Researcher: The target is a triacylglycerol lipase from Streptococcus, an enzyme that splits fats, and the chain may be one domain of it. The binder is a 63-residue minibinder.
Target sequence: MGEEKTVTLDATIPTLDASQLSYEFEKARIKGATDDNVVDRYFKTENKIMPPTFEYVSSFRDPHTGTSGAAFKDTTSGKTIIAYTGTNPDTDLANDAILTDGIGIGVGTGHHYSSAYQFYEDVLKKNDLNPEDVILTGHSLGGNVAQRVALKYNAPKTIVYNSAPLYVPAGAAVGNGLIGNPLIAFASAQNIAEIESDKARFTGSVTRITTEKDPLNIGAVA
Starting binder sequence: MKVVRKEDGSLLVTFDLGDGETLTVEIEEIKDMTDEQLISIYSDDEEDQILLKKFREALKELQ

In silico complex, binder last:
Amino acid sequence: MGEEKTVTLDATIPTLDASQLSYEFEKARIKGATDDNVVDRYFKTENKIMPPTFEYVSSFRDPHTGTSGAAFKDTTSGKTIIAYTGTNPDTDLANDAILTDGIGIGVGTGHHYSSAYQFYEDVLKKNDLNPEDVILTGHSLGGNVAQRVALKYNAPKTIVYNSAPLYVPAGAAVGNGLIGNPLIAFASAQNIAEIESDKARFTGSVTRITTEKDPLNIGAVA
Amino acid sequence: MKVVRKEDGSLLVTFDLGDGETLTVEIEEIKDMTDEQLISIYSDDEEDQILLKKFREALKELQ
Repeated sequence: MGEEKTVTLDATIPTLDASQLSYEFEKARIKGATDDNVVDRYFKTENKIMPPTFEYVSSFRDPHTGTSGAAFKDTTSGKTIIAYTGTNPDTDLANDAILTDGIGIGVGTGHHYSSAYQFYEDVLKKNDLNPEDVILTGHSLGGNVAQRVALKYNAPKTIVYNSAPLYVPAGAAVGNGLIGNPLIAFASAQNIAEIESDKARFTGSVTRITTEKDPLNIGAVA
Repeated sequence: MKVVRKEDGSLLVTFDLGDGETLTVEIEEIKDMTDEQLISIYSDDEEDQILLKKFREALKELQ
């Protein structure tokens, strides 16, 4: 029963735009914006522009984990795009979340996902949407979050950009010392088992888009 | 624009941006969400943003 899938480039521009906008909404929420005022207060004050085809739906930020996201309706397609940002887009925090500390326990143990799940459920319920009406997306650690949400809810369509993985495989986790702590090892094994269980039921589509770095664009290449 | 299918089924898409500059993007449909590229994902948000903006503009020219 396999369908040959063409490489789909549909929805790439709007999901790129949503992924970029989600960082701006995260910045606004850090500065105290609320769901009721973020468009009028932050975007108009900062002269930020949303694509003219987007309607703002809602956004969130979880101050305990740094997980955040925003939802937009793309009036061209009629789809609602949910774009997650993981923790702060600062690469030091993203590295810490996966490899080194309590945020790393969250990524490895799945602690940072719960508010992202709640946001998905709230967006669908508040707007009377089915999963087929929604496209999930995210960049970097937000891509990790988007993929995990996709598995949990069997979301039909997810597109992620330069994304972090769902988990570190057991061999790599041993090599990086993550399994040496019994509490982390137990919680990580539970998280991996939950991910694998959801993968076994997953019938949706996840597209990973990865840009290759051009040494000439970064200047001095060794 | 050049498209090359890799042995693992993913696509390499190369855009000509002009003046001798190119952009290459890998596109995968992921069923086994395993982790061959962990290190590259965490290296530089600013460079990622630059590359993704170039990708967006290259896609607009296909429309």
Where does the binder sit?

Modeller: Its third strand, residues 24 to 30, pairs backbone to backbone with target residues Val206 to Glu212. Its second helix, residues 47 to 59, lies over target Leu9, Ile13, Leu16, Asp17, His139, Thr211 and Lys213. Between them, binder Met33, Leu38 and Tyr42 reach the loop at target Ala164 to Leu166. All of this, like every binding effect we discuss, is computed and not measured at the bench.

Researcher: Start with Glu28Asp, in the third strand. What happens to binding in this mutant?

Modeller: It likely goes up. Glu28 pairs with target Arg208 through its backbone and forms a salt bridge with it. Asp28 keeps the backbone pairing, but the salt bridge is absent from this pose, so the contacts don't explain the gain. The pose also shifts: binder Asp44 takes over from Asp48 in hydrogen bonding to target His139. Asp28 is carried forward into the parent sequence.

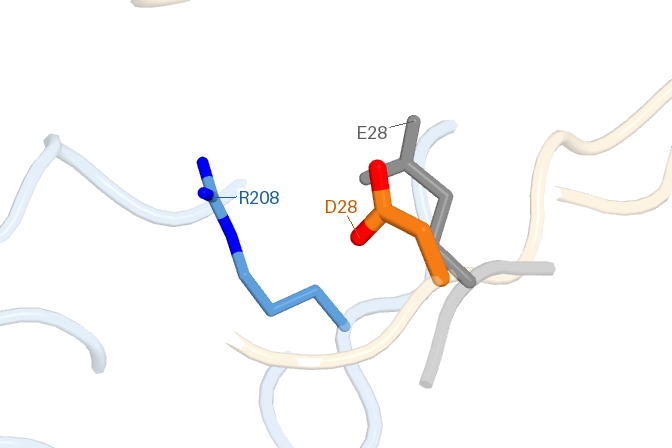
Glu28Asp beside target Arg208, with the old side chain in gray, the new one in orange and the target in blue. Throughout, dashed lines are the polar contacts of just the one model drawn; only those that persist from model to model count as bonds in the text.

Researcher: Now Thr34Met, in the loop before the first helix. Does it make the association less stable?

Modeller: Yes, much less stable, by prediction. Thr34 has no steady target contact to lose, and the model finds no dependable placement for the mutant, so the cause stays open. The parent sequence keeps Thr34.

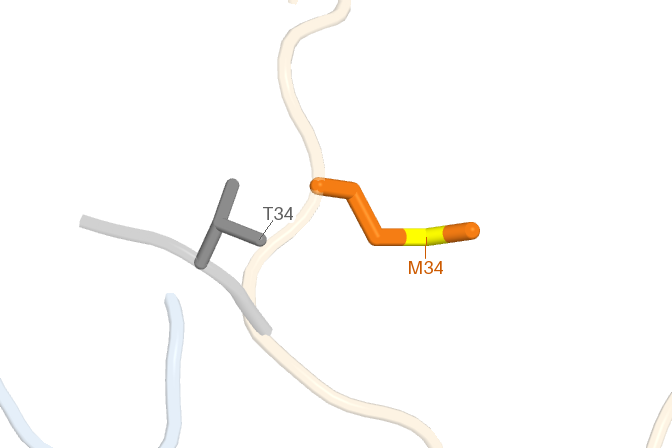
Thr34Met laid onto the earlier design's pose, with no target residue close enough to be drawn.

Researcher: Take three changes together: Glu26Ile in the third strand, Glu36Asp in the first helix and Leu59Phe in the second helix. How does this mutant bind compared with the parent sequence?

Modeller: It is predicted to bind more tightly. Ile26 keeps the backbone pairing with target Thr210 and removes a negative charge that sat close to target Glu212, which may ease repulsion. Phe59 still packs against target Leu9 and Ile13 and adds Thr12. Asp36 only brushes target Pro169. The three can't be separated here, and all are carried forward.

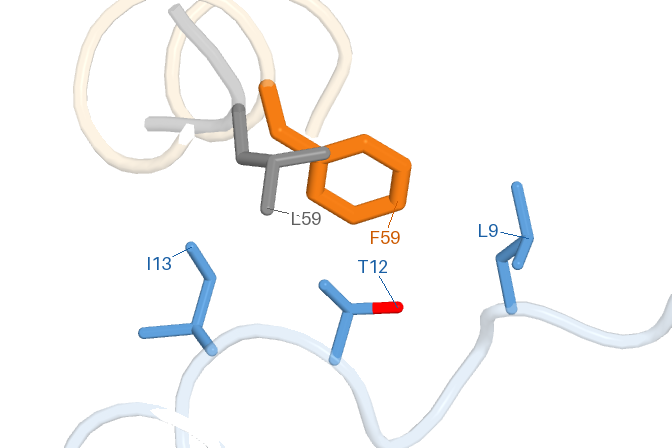
Leu59Phe beside target Leu9, Thr12 and Ile13.

Researcher: Next, Ile30Leu, Asp32Asn and Met33Arg, all in the loop after that strand. Is complex formation favoured or disfavoured?

Modeller: Strongly disfavoured, the model suggests. Leu30 loses the parent's packing on target Phe202 and its backbone hydrogen bond to Arg208. Asn32 has no charge to hold the salt bridge Asp32 makes with target Lys5. Arg33 places a positive charge near target Arg208, where Met33 had offered a backbone hydrogen bond; that repulsion may contribute. The parent sequence stands.

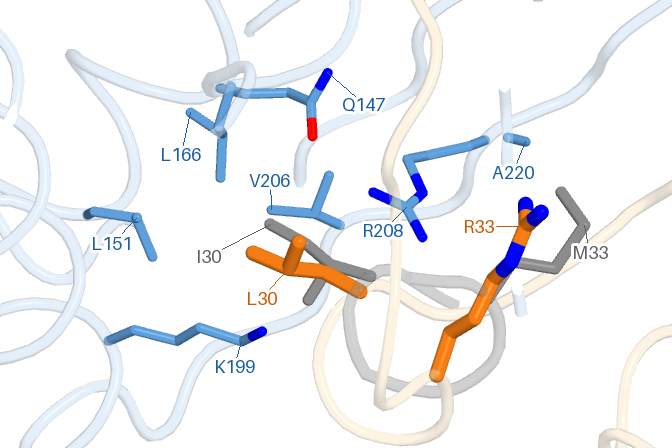
Ile30Leu and Met33Arg near target residues including Leu151, Leu166, Val206 and Arg208.

Researcher: Try Thr34Met again, now on the improved parent sequence. Does binding rise?

Modeller: No, it is predicted to fall sharply. Met34 does find a contact this time, target Tyr167, but the pose shifts around it. Binder Ile30 loses target Leu151 and Phe202, and the Glu29 side chain loses its hydrogen bond to the backbone of Val206. The bulkier methionine may cost more nearby than it gains. Thr34 stays.

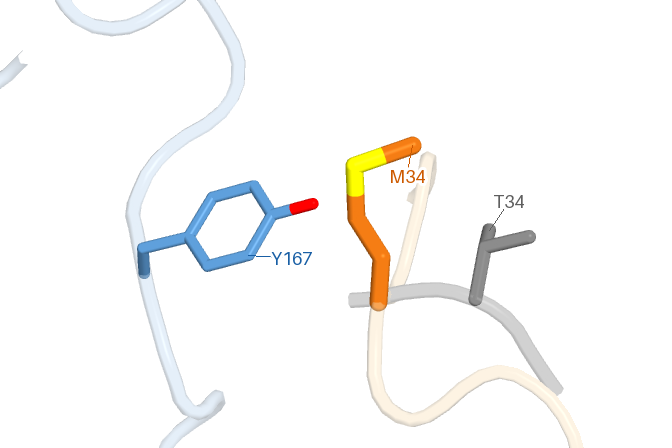
Thr34Met beside target Tyr167.

Researcher: Combine Ile30Leu and Thr34Met in the loop with Phe55Ala in the second helix. Is binding tightened or loosened?

Modeller: Loosened, and by a lot, on the computed ranking. Leu30 keeps only its contacts with target Val206. Met34 touches nothing steadily. Phe55 packs on target Thr12 and Ile209, whereas Ala55 just grazes Leu16, probably because it is too small to fill the space. Glu29 also loses its side-chain hydrogen bonds. The parent sequence is unchanged.

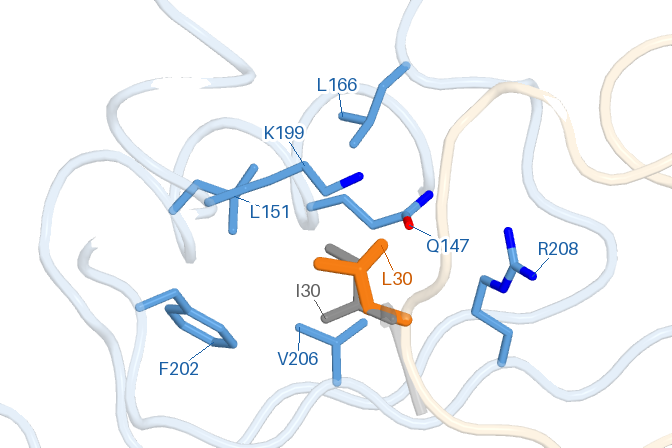
Ile30Leu near target residues including Leu151, Leu166, Phe202 and Val206.

Researcher: What happens to binding with Asp28Glu and Glu29Thr in the strand, plus Leu51Arg in the second helix?

Modeller: It likely goes down, and steeply. In the current parent sequence, Asp28 does form a salt bridge with target Arg208; Glu28 keeps just the backbone pairing. Thr29 holds target Thr207 but loses Ser205 and the backbone of Val206, plausibly because it is shorter and uncharged. Arg51 still packs on target Thr211 and Lys213, and adds a hydrogen bond to Thr211. None of the three is kept.

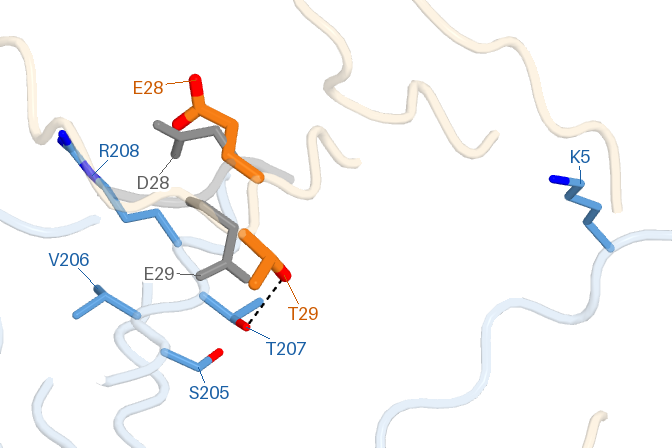
Asp28Glu and Glu29Thr near target Lys5, Ser205, Val206, Thr207 and Arg208.

Researcher: Then Tyr42Val in the loop between the helices, with Leu51Phe and Arg56Lys in the second helix. Is the association less stable?

Modeller: Yes, far less stable in the predictions. Tyr42 hydrogen bonds to target Ser140 and packs along Ser140 and Asn162 to Ala164. Val42, smaller and without a hydroxyl, merely skims Leu183. Phe51 trades target Lys213 for Asn162. Lys56 preserves the positive charge, the salt bridge with target Asp17 and the packing on Ile13 and Leu16. The parent sequence holds.

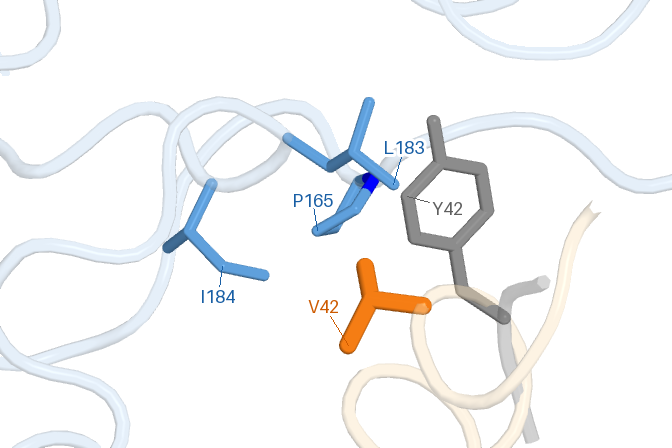
Tyr42Val, with the old binder laid onto the new pose, near target Pro165, Leu183 and Ile184.

Researcher: And Val25Thr in the strand, Asp35Asn in the first helix and Tyr42Met in the loop? How does that mutant bind?

Modeller: Much more weakly than the parent sequence, as modelled. The parent's contacts are Val25 on target Thr211, Asp35 in a salt bridge with Lys199, and Tyr42 around Ser140. The mutant has no trustworthy pose, so what replaces them is unknown. The parent sequence remains.

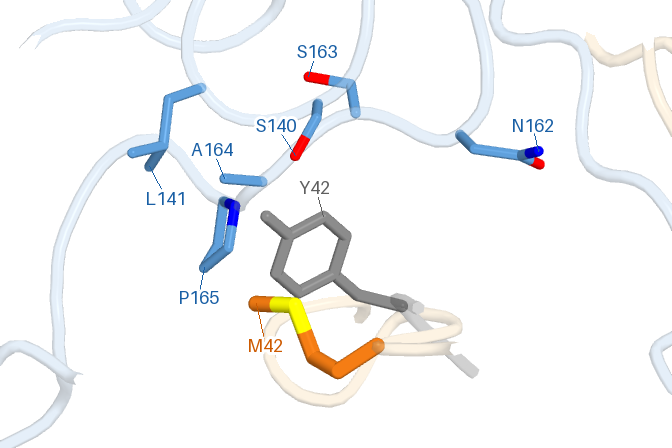
Tyr42Met near target residues including Ser140, Asn162, Ser163 and Ala164.

Researcher: A single change now, Ser43Leu, in the same loop. Favoured or disfavoured?

Modeller: Disfavoured, according to the prediction. Ser43 hydrogen bonds to target Lys213. Leu43 packs on Ile98 instead, and its nonpolar side chain can't replace that hydrogen bond, which may be part of the loss. The pose shifts too, and binder Ile30 gives up target Leu151 and Phe202. Ser43 stays.

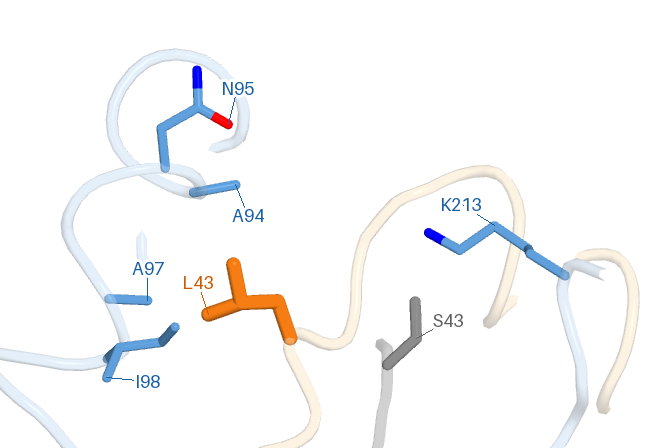
Ser43Leu near target Ala94, Asn95, Ala97, Ile98 and Lys213.

Researcher: Asp35Asn alone, at the start of the first helix. Does binding rise?

Modeller: No, it is expected to fall. Asp35 forms a salt bridge with target Lys199, hydrogen bonds to the backbone of Leu166 and packs on Pro165 and Leu166, despite sitting near the like-charged Glu196. Asn35 turns to target Tyr167. Being neutral, it can't keep the salt bridge, a likely reason for the drop. Asp35 is retained.

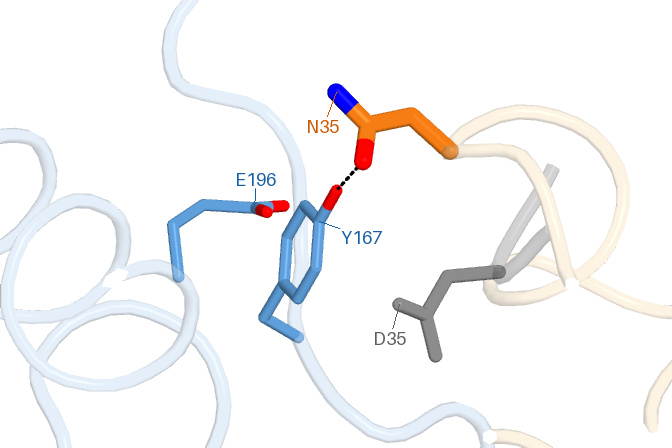
Asp35Asn, with the old binder laid onto the new pose, near target Tyr167 and Glu196.

Researcher: Lys31Asn, alone, in the loop after the strand. Tightened or loosened?

Modeller: Markedly loosened, by the look of the model. The Lys31 side chain hydrogen bonds to the backbone of target Lys199. Asn31 makes no steady contact, perhaps because it is too short to reach. Binder Asp35 also stops packing on target Leu166. The parent sequence keeps Lys31.

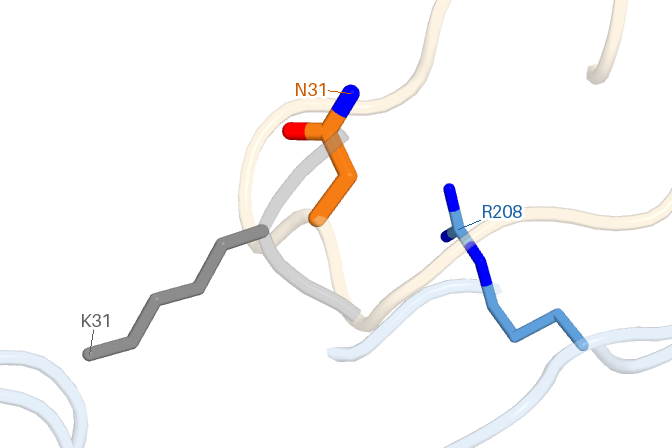
Lys31Asn, with the old binder laid onto the new pose, near target Arg208.

Researcher: What happens with Ile27Met in the strand, Ile30Val just after it and Asp44Glu in the loop between the helices?

Modeller: Binding likely goes down heavily. In the parent sequence, Ile27 packs on target Ile209, Ile30 sits among Leu151, Leu166, Phe202 and Val206, and Asp44 hydrogen bonds to Ser140. The mutant's pose is too uncertain to show which of these survive, so no single change can be blamed. All three are dropped.

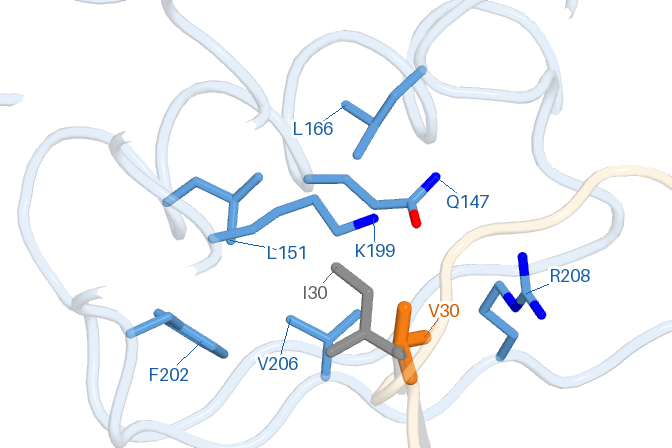
Ile30Val near target residues including Leu151, Leu166, Phe202 and Val206.

Researcher: Gly9Trp in the second strand, Ile26Arg in the third and Leu38Tyr in the first helix: is the association less stable?

Modeller: Yes, considerably less stable, by computation. Trp9 finds no steady contact, and Arg26 keeps the backbone pairing with target Thr210. Tyr38 leaves target Pro165 and Arg208 for Val168, Asn176 and Leu178, perhaps because it is too large for leucine's place. Asp28 loses its salt bridge with target Arg208 as the pose shifts. The parent sequence is kept.

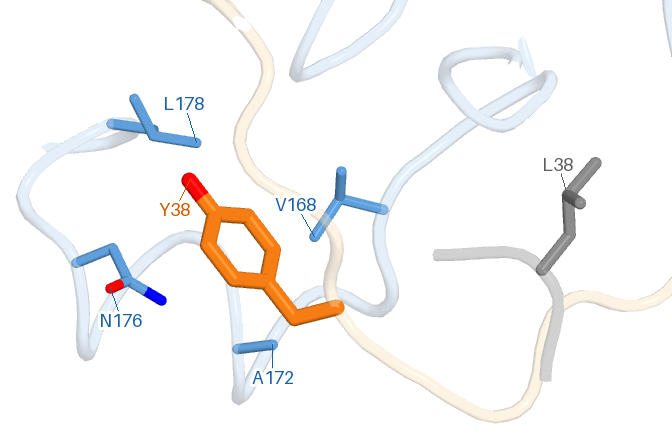
Leu38Tyr, with the old binder laid onto the new pose, near target Val168, Ala172, Asn176 and Leu178.

Researcher: Describe binding with Ile26Lys in the strand, Ile39Pro in the first helix and Phe59Leu in the second.

Modeller: It is predicted to be weaker than in the parent sequence. Lys26 retains the backbone pairing with target Thr210. Pro39 loses target Pro165 and hardly meets Val168. Leu59 holds Leu9 and Ile13 but drops Thr12, as might follow from a smaller side chain. The shares of the three can't be told apart, and none is adopted.

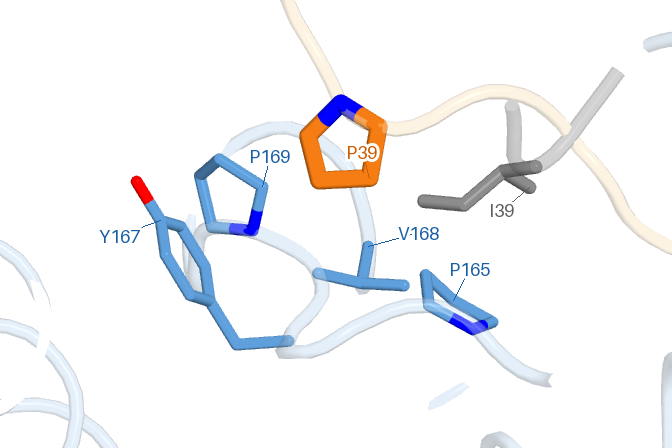
Ile39Pro, with the old binder laid onto the new pose, near target Pro165, Tyr167, Val168 and Pro169.

Researcher: Is the complex favoured by Ile30Leu in the loop together with Asp35Asn and Leu38Pro in the first helix?

Modeller: No, it is strongly disfavoured in the model. Leu30 again loses target Phe202 and the backbone hydrogen bond to Arg208. Asn35, now uncharged, has no steady contact, so the salt bridge with target Lys199 is gone. Pro38 gives up Pro165 and Arg208 and scarcely meets Lys213. The parent sequence stays put.

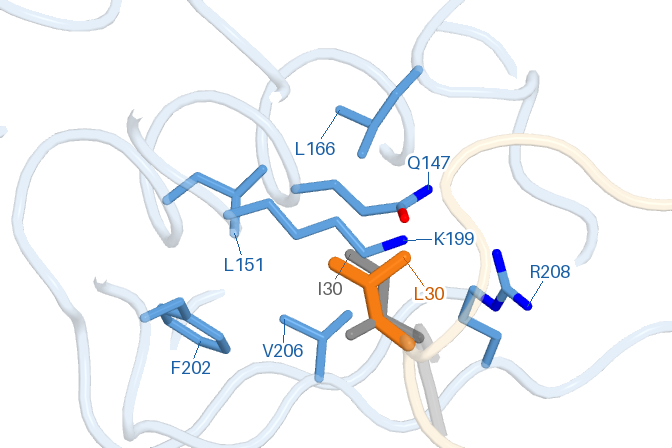
Ile30Leu near target residues including Leu151, Leu166, Phe202 and Arg208.

Researcher: Does binding rise with Arg5Glu in the first strand and Leu51Ala and Arg56Met in the second helix?

Modeller: No, a large fall is predicted. Arg5 has little contact with target Lys5, and Glu5 has none. Ala51 keeps target Thr211 but loses Lys213. Met56 packs on Leu16 but, lacking a charge, can't form the salt bridge with Asp17, which probably hurts. The parent sequence is not altered.

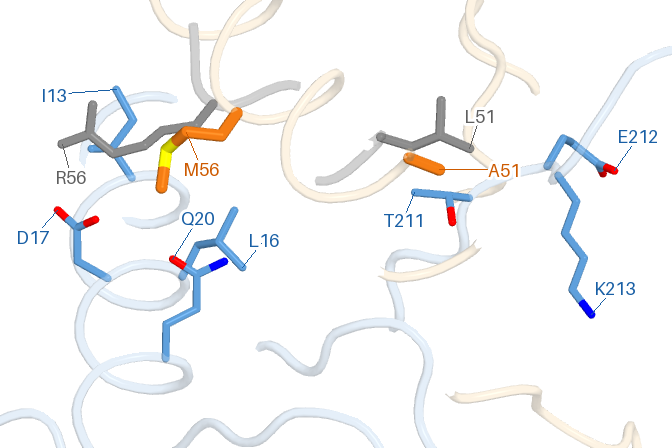
Leu51Ala and Arg56Met near target residues including Ile13, Leu16, Asp17, Thr211 and Lys213.

Researcher: Which sequence stands as the best overall?

Modeller: The parent sequence carrying Glu26Ile, Glu28Asp, Glu36Asp and Leu59Phe, predicted to bind far better than the starting design.
Best binder sequence: MKVVRKEDGSLLVTFDLGDGETLTVIIDEIKDMTDDQLISIYSDDEEDQILLKKFREAFKELQ

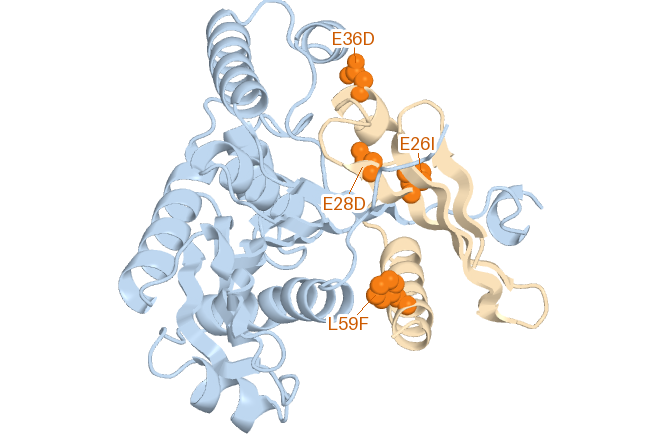
The whole complex, with the target in pale blue, the binder in pale orange and the side chains that differ from the start as orange spheres.

Researcher: So what does this target want from a binder?

Modeller: The predictions favor a strand paired with target Val206 to Glu212, flanked by a well-packed helix and a precise loop.

In the strand, they favor aspartate at 28, facing target Arg208; that change helped alone. Isoleucine at 26 came in with a winning group, while arginine and lysine there appeared only in losing groups, so its own share is unproven. Glu29 is worth keeping for its hydrogen bonds around target Ser205 to Thr207.

In the loop and first helix, single changes support Lys31, Thr34, Asp35 and Ser43. Avoid methionine at 34, and avoid neutralizing 35, which faces target Lys199. Ile30 fills a greasy pocket; leucine and valine there lost every time, though always in company. Tyr42, both aromatic and polar, suits the surface around target Ser140, with the same caution.

In the second helix, keep large nonpolar side chains at 51, 55 and 59, and a positive charge at 56 facing target Asp17. The evidence there comes from grouped changes, so treat it as a lead to test one position at a time.